Student: How can a helical binder grip a sheet that mixes greasy side chains with charged ones? The target is an MpsC domain-containing protein of the Na+-translocating membrane potential-generating system, from the Terrabacteria group.

Target sequence: MKISIPTRGQRERELSQRIQGLYSNQLGHRPAKVICQLFDDSLAIVMEDSITPAEQLLVEQGQEDLAEQVRSGLDDAIEPNLKKLIEEVLEVKVLDLMGDATLKTGRSGIVVVLSQTPEVRNPDAIPKAKPKPSNGKNGNHSSSD

Starting minibinder: MSELDKIFERFIDRLPELKSLNEFLQYYVELYKALRKVAGGNPKLAKEARRLFKDIDRKMIDELAEFMEEEEQ

Modelled complex:
Amino acid sequence: MKISIPTRGQRERELSQRIQGLYSNQLGHRPAKVICQLFDDSLAIVMEDSITPAEQLLVEQGQEDLAEQVRSGLDDAIEPNLKKLIEEVLEVKVLDLMGDATLKTGRSGIVVVLSQTPEVRNPDAIPKAKPKPSNGKNGNHSSSD
Amino acid sequence: MSELDKIFERFIDRLPELKSLNEFLQYYVELYKALRKVAGGNPKLAKEARRLFKDIDRKMIDELAEFMEEEEQ
Repeated sequence: MKISIPTRGQRERELSQRIQGLYSNQLGHRPAKVICQLFDDSLAIVMEDSITPAEQLLVEQGQEDLAEQVRSGLDDAIEPNLKKLIEEVLEVKVLDLMGDATLKTGRSGIVVVLSQTPEVRNPDAIPKAKPKPSNGKNGNHSSSD
Repeated sequence: MSELDKIFERFIDRLPELKSLNEFLQYYVELYKALRKVAGGNPKLAKEARRLFKDIDRKMIDELAEFMEEEEQ
């Protein structure tokens, strides 16, 4: 088997699958869908049906404040393993994780700041944060600056 | 108005212009980085930046859910 650098899509798909497994194993509830998208030196994670049955029961009982406290605690507990998983798959360091969940929709959103853009076989496929004046445009300028 | 408040207001002014998941994520990350940069090593500003970011985070997740539903069509 040859060792090769994965494509952007391959890394994103591996993350999605492993994150879904992490939540299933750690929280006892598998999100219905996990979407991961690389963007510049960042990673976005969106999950559907990420609210555990215990949290859902609390909401059904009218205890939404308690359900939010439970969600906060679960997110704090899983964060170290999520960070480690991301660093293993993307082969970069995680500088910060920022996330929240909405009990109303059962969705979660997490944004991850990475130490650098992960290495992929197709680097131009990773969207960039902002365009800068290209080297071609500035090479023959009459209106530079 | 503080530098953090100016950054926050620019974000709110641009939020209705976001039309795709990629645009949303780009802007969300840019806001976070700008707030973090202005806060620097000042603990009081860092605490306020986290508070502002958390308020935006809840609003942004609701918008993100709508983008996700549209893309699944």

Tutor: It must cover nonpolar surface without stranding polar groups away from water. Initially, its second helix meets target Phe39, Ala44 and Val111, and its third meets Val46, Met98, Asp100 and Arg107. All structures here are computed, and every verdict on binding comes from a predicted interface score rather than a measurement.

Student: What does A65L do in the binder's third helix?

Tutor: It is predicted to diminish binding. Ala65 rests against target Arg107, while the leucine variant has no reliable placement. There may be too little room, and alanine stays.

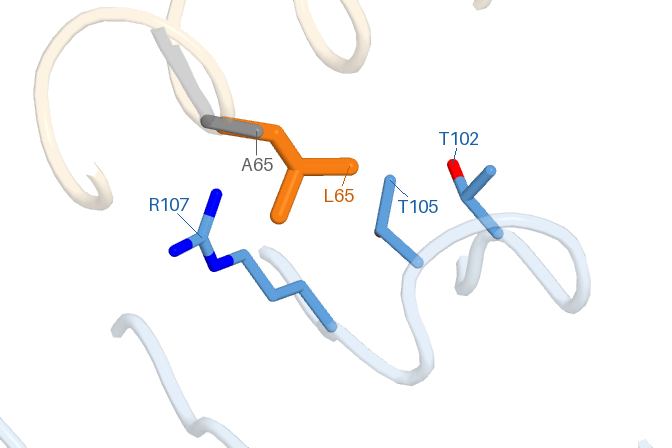
A65L overlaid on the earlier pose near Thr102, Thr105 and Arg107, with the old side chain gray, the new orange and target residues blue. Here and below, any dashes link polar atoms that lie close in one sampled model; a bond that most other predictions lack is treated as absent in the text.

Student: And Y28Q, in the second helix?

Tutor: It is superior by the score and enters the working design. Tyrosine packs against target Val111, whereas glutamine only grazes Gly109 and Val111. Those contacts don't explain the gain.

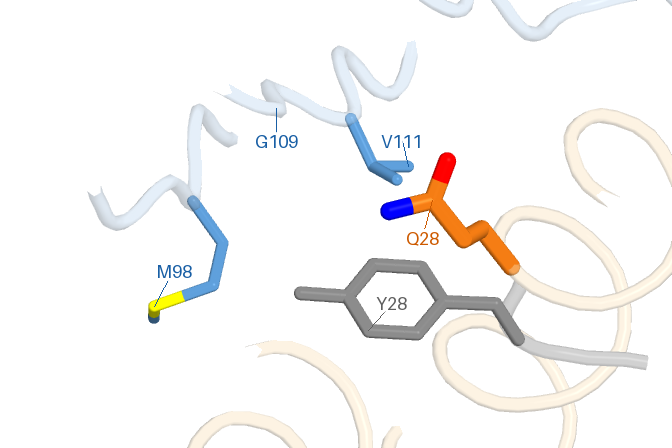
Y28Q beside target Met98, Gly109 and Val111.

Student: What about E30F, on the same helix?

Tutor: Predicted binding diminishes. Glu30 lies against Ala129, Lys130 and Pro131 in the target's tail. With phenylalanine no dependable pose emerges, so the cause is unclear.

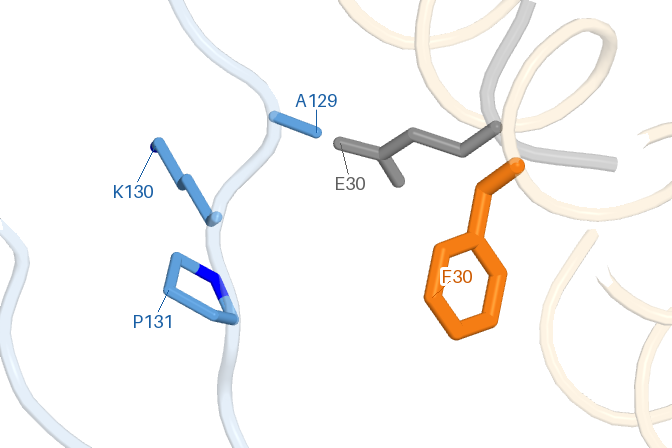
E30F near target Ala129, Lys130 and Pro131.

Student: How does N22R with I61L fare?

Tutor: The pair is predicted to boost binding, and both are kept. Arg22 retains asparagine's contact with target Phe39 and adds Gln37. Leu61 keeps Thr102 and Arg107 and also reaches Ser108 and Gly109. Broader packing may outweigh the lost salt bridge from binder Arg36 to target Asp96, but neither edit can be credited alone.

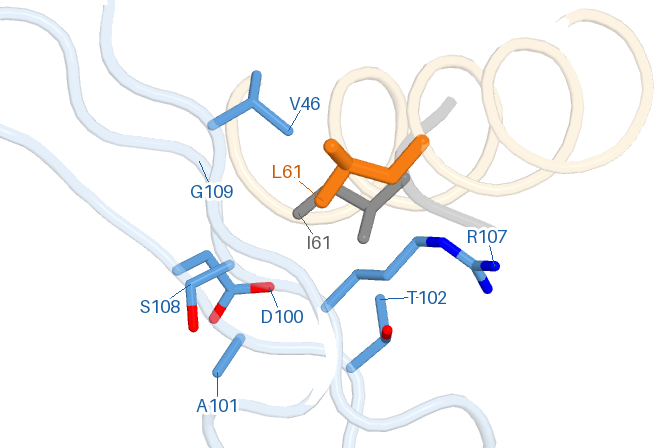
I61L among target Thr102, Arg107, Ser108 and Gly109.

Student: And D57I with L64I, both in the third helix?

Tutor: This variant is far superior by the score and becomes the working design. Asp57 hardly reaches target Gly109, but Ile57 packs against it, while position 64 stays on Val46. Binder Gln28 also gains a hydrogen bond to the target's Ile110 backbone. Replacing a carboxylate plausibly makes the surface cheaper to bury, though the edits' shares are unknown.

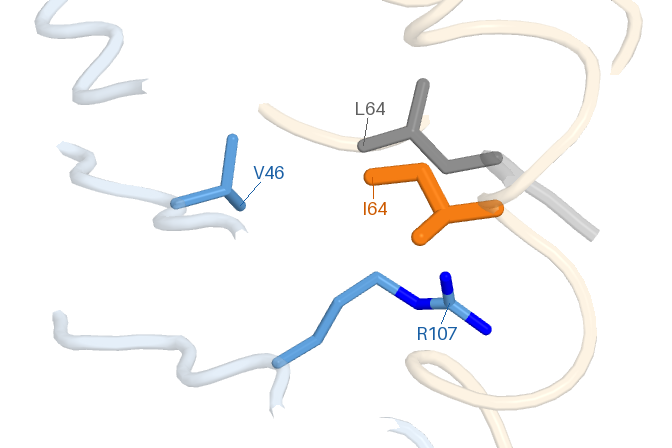
L64I beside target Val46 and Arg107.

Student: What comes of Q26R with Q28L?

Tutor: Together they are predicted to diminish binding. Position 26 stays on target Phe39. Leu28 packs against Val111, but its side chain cannot replace glutamine's hydrogen bond to Ile110.

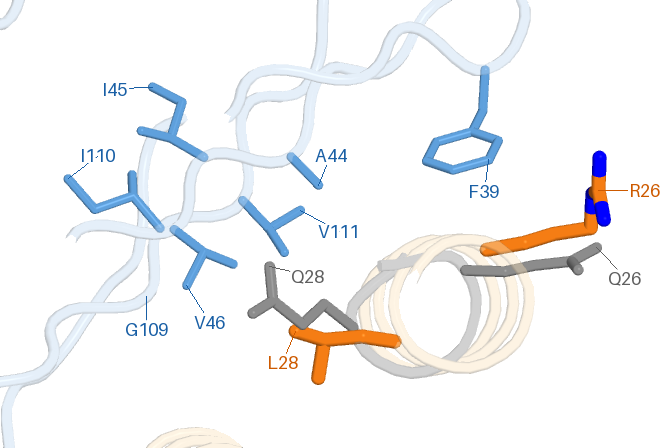
Q26R and Q28L near target Phe39, Ile110 and Val111.

Student: And Q26R alone?

Tutor: By the score it is far inferior to the working design. Arginine still contacts target Phe39, yet binder Gln28 loses its backbone hydrogen bond, perhaps through a shift of the helix. The larger setback suggests that Q28L softens this edit's cost.

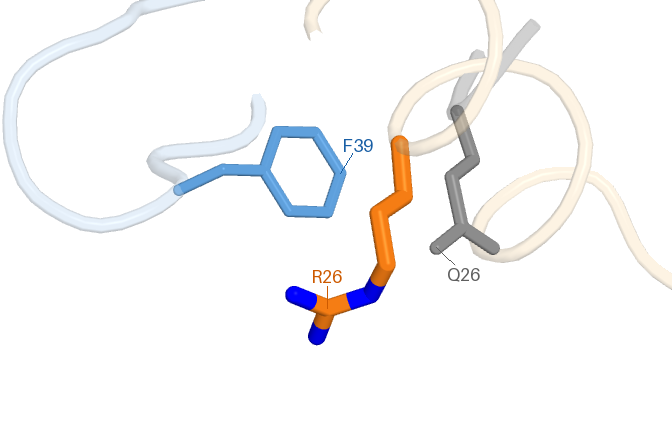
Q26R beside target Phe39.

Student: What about Q28L with M68I?

Tutor: Predicted binding diminishes sharply. Leu28 again trades the Ile110 bond for Val111 packing. In the third helix, Ile68 keeps methionine's contacts with target Val46 and Glu48 and adds Arg107, but loses Ile35 and a backbone hydrogen bond to Lys33. Either change could contribute.

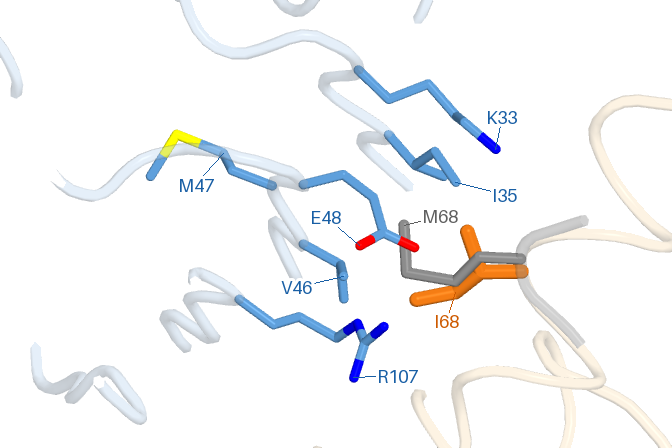
M68I among target Lys33, Ile35, Val46, Glu48 and Arg107.

Student: How do L25N and V29I fare in the second helix?

Tutor: They are inferior by the score. Leu25 covers target Gln37, Phe39, Ala44 and Val46; asparagine hydrogen-bonds to Gln37 but gives up Val46. Ile29 adds Ala44 and Val111 to valine's Phe39 and Ser42. An amide may suit this greasy patch poorly, though it isn't tested alone.

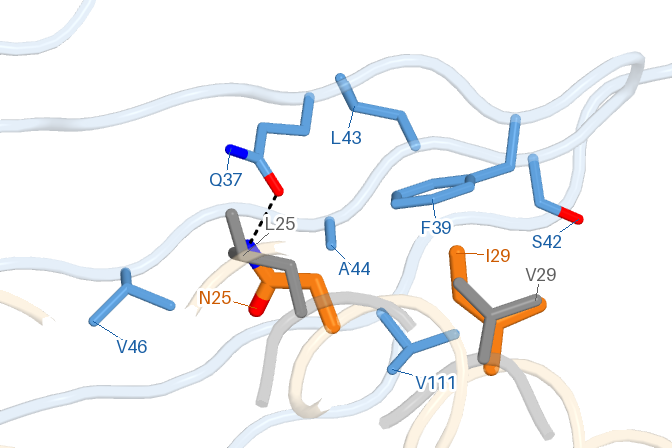
L25N and V29I near target Gln37, Phe39, Ala44 and Val111.

Student: What does L61Q do?

Tutor: It is predicted to diminish binding greatly. Leucine nestles against target Ala101, Thr102, Arg107 and Ser108, with a backbone hydrogen bond to Arg107. Glutamine merely brushes this region, suggesting that snug nonpolar packing matters here.

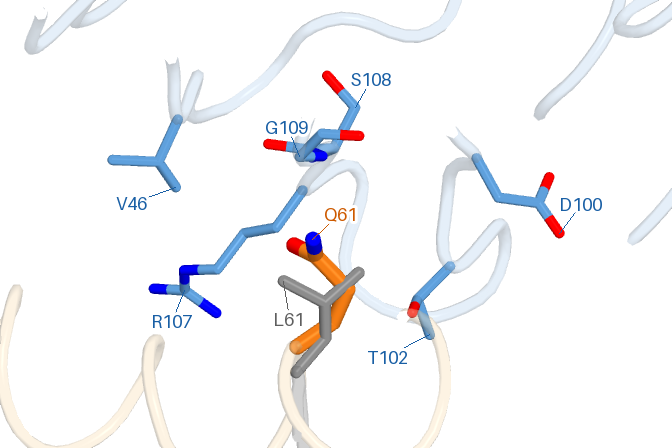
L61Q near target Thr102, Arg107 and Ser108, with the old binder overlaid on the new pose.

Student: And L61D with M68R?

Tutor: The score rates them far inferior. Asp61 gains a salt bridge to target Arg107 and a hydrogen bond to Thr105, but loses Ala101 and Ser108. Arg68 pairs with Glu48, yet abandons Ile35 and Val46 and approaches positive Lys33 and Arg107. The new bridges apparently cannot repay lost packing and repulsion.

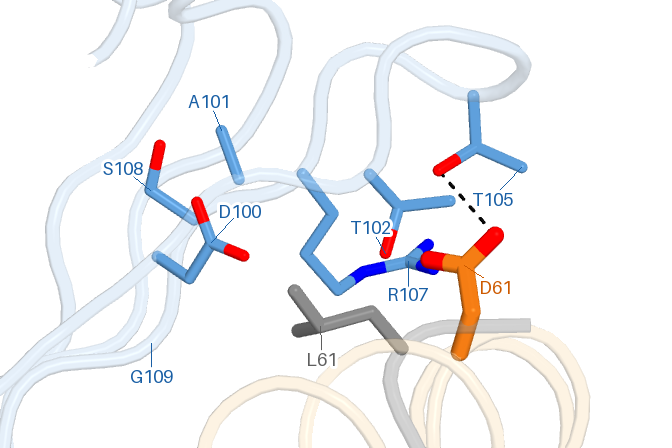
L61D among target Thr102, Thr105 and Arg107.

Student: What happens with Q28R and R50P?

Tutor: A large drop in binding is predicted. Neither new residue holds a steady contact, so position 28 loses target Ile110 and position 50 loses Met98. Proline may also disturb the third helix.

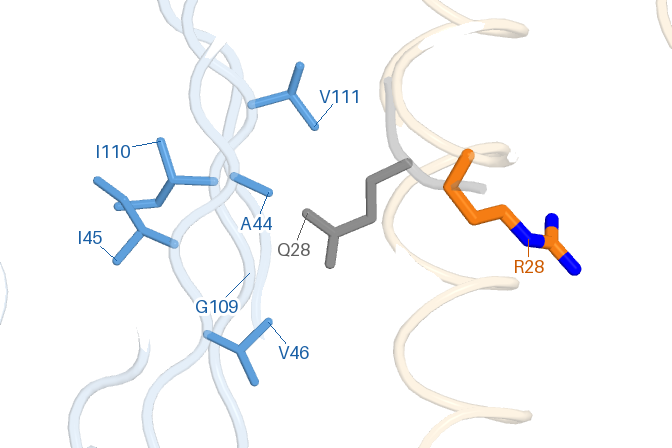
Q28R near target Gly109, Ile110 and Val111.

Student: And F53Y with L61N?

Tutor: This pair is far inferior by the score. Tyr53, in the third helix, keeps phenylalanine's contacts with target Met98 and Val111. Asn61 hydrogen-bonds to Thr102 and the Arg107 backbone but loses Ala101 and Ser108. That echoes the other polar replacements at 61, although tyrosine may share the blame.

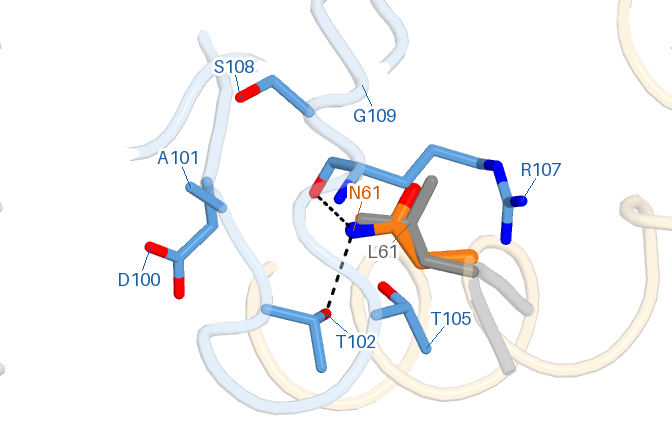
L61N among target Ala101, Thr102, Arg107 and Ser108.

Student: What does V29I do by itself?

Tutor: It diminishes predicted binding. Isoleucine keeps target Phe39 and Ser42 and adds Val111, while binder Gln28 loses its Ile110 bond. Extra bulk may nudge the helix, so the earlier pair's setback need not come from L25N.

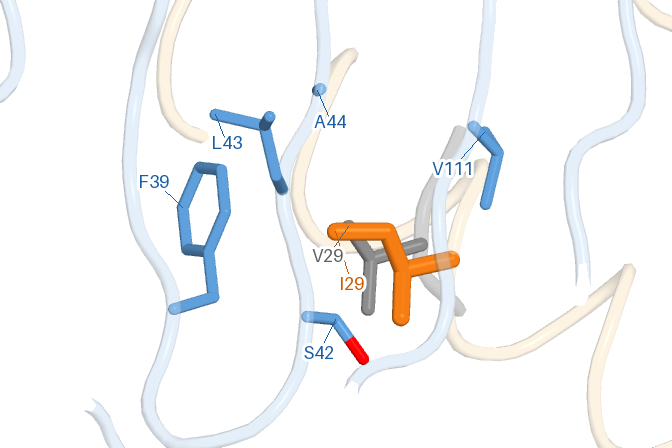
V29I beside target Phe39, Ser42 and Val111.

Student: How about F53H?

Tutor: Histidine is inferior by the score. It still meets target Met98 and Val111, but a smaller, more polar ring probably suits them less well. Binder Gln28's hydrogen bond also disappears.

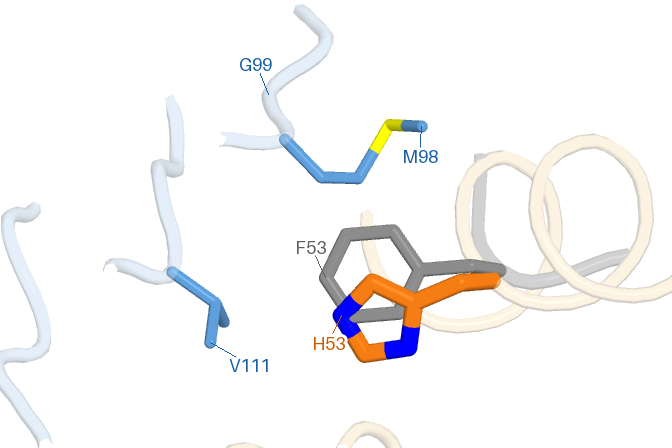
F53H beside target Met98, Gly99 and Val111.

Student: And Q28W with F53L?

Tutor: They are predicted to diminish binding. Trp28 spreads over target Val46, Gly109 and Val111 without the Ile110 bond, while binder Ile64 loses Val46. Leu53 retains Met98 and Val111. Added bulk at 28 brings no evident rescue.

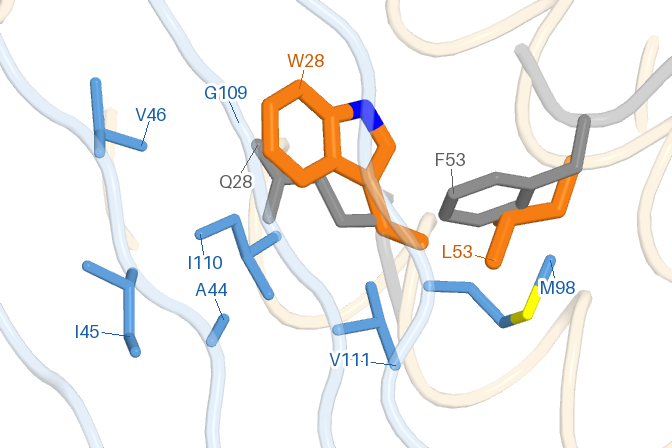
Q28W and F53L near target Val46, Met98, Gly109 and Val111.

Student: What about F53L alone?

Tutor: By the score, it too is inferior. Here leucine contacts target Met98 but not Val111, and binder Gln28 loses its bond. Phenylalanine's broad nonpolar ring seems to fill this space better.

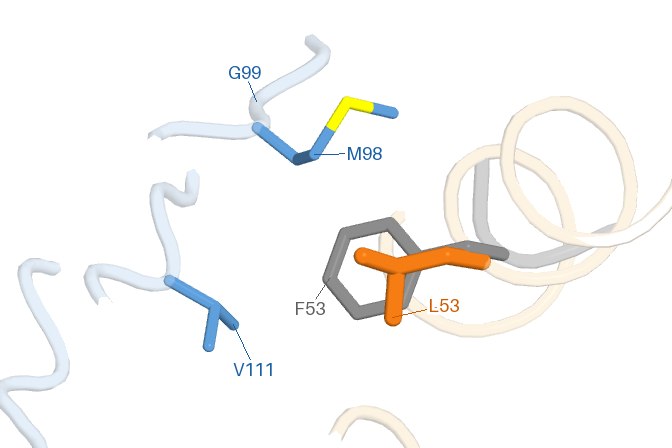
F53L near target Met98, Gly99 and Val111.

Student: And M68I alone?

Tutor: Binding is predicted to diminish, though less than when Q28L accompanies it. Isoleucine keeps target Ile35 and Glu48 but loses Val46 and the backbone bond to Lys33. Methionine's flexible length probably spans this patch better.

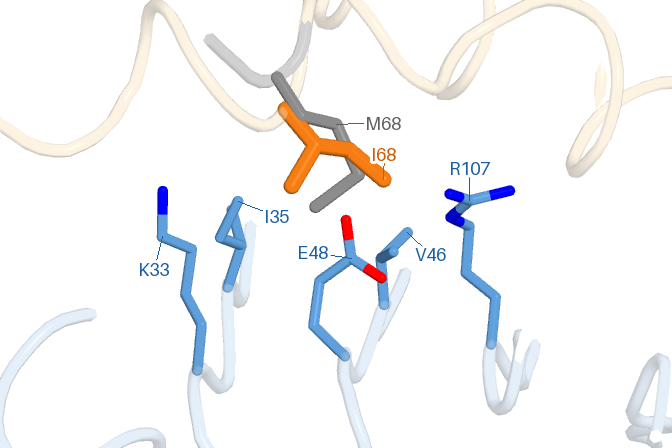
M68I near target Lys33, Ile35, Val46 and Glu48, with the old binder overlaid on the new pose.

Student: What do M60R and L61M do?

Tutor: They leave the design far inferior by the score. Met60 only skims target Val46, and arginine finds no lasting partner. Met61 keeps Arg107 and Ser108 but loses Ala101 and Thr102. Shape may matter alongside greasiness, though the edits aren't separated.

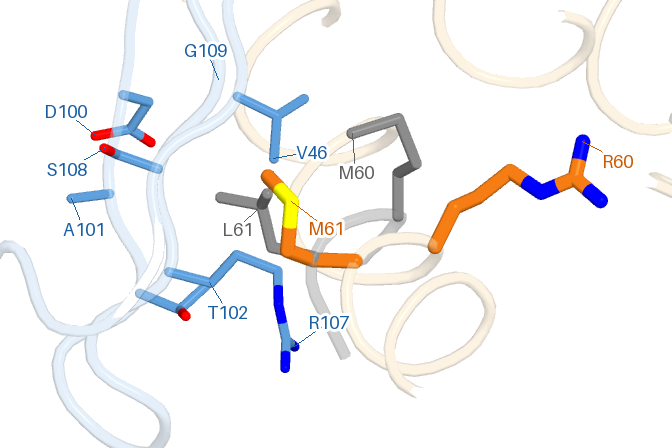
M60R and L61M near target Val46, Thr102, Arg107 and Ser108.

Student: Which design is best overall?

Tutor: The working design carrying N22R, Y28Q, D57I, I61L and L64I. It is far superior to the start by the score, with a confidently predicted interface.

Final sequence: MSELDKIFERFIDRLPELKSLREFLQYQVELYKALRKVAGGNPKLAKEARRLFKDIIRKMLDEIAEFMEEEEQ

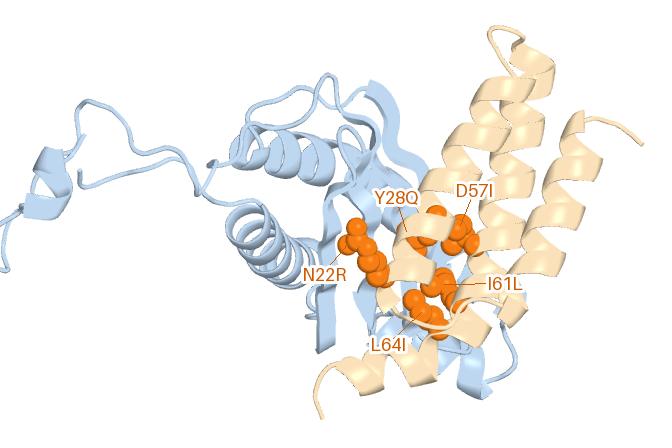
The final complex, with the target pale blue, the binder pale orange and side chains that differ from the start as orange spheres.

Student: So what does this target want from a binder?

Tutor: The predictions favor closely fitted nonpolar side chains on the sheet: binder Leu25 and Val29 around target Phe39, Phe53 on Met98 and Val111, Ile57 on Gly109, Leu61 between Ala101 and Ser108, and Ile64 and Met68 on Val46. The choices at 25, 57 and 64 rest only on paired edits.

Polar groups have specific partners in the model: binder Gln28 with the target's Ile110 backbone, Tyr32 with Asp96, and Arg58 with Glu68 and Asp100. Arg22 and Gln26 lie against Gln37 and Phe39 respectively.

The predictions disfavor polar residues at 61, extra bulk at 29 or 65, arginine at 26, phenylalanine at 30, histidine or leucine at 53, and isoleucine at 68. They favor preserving fitted packing over trading it for new hydrogen bonds or salt bridges.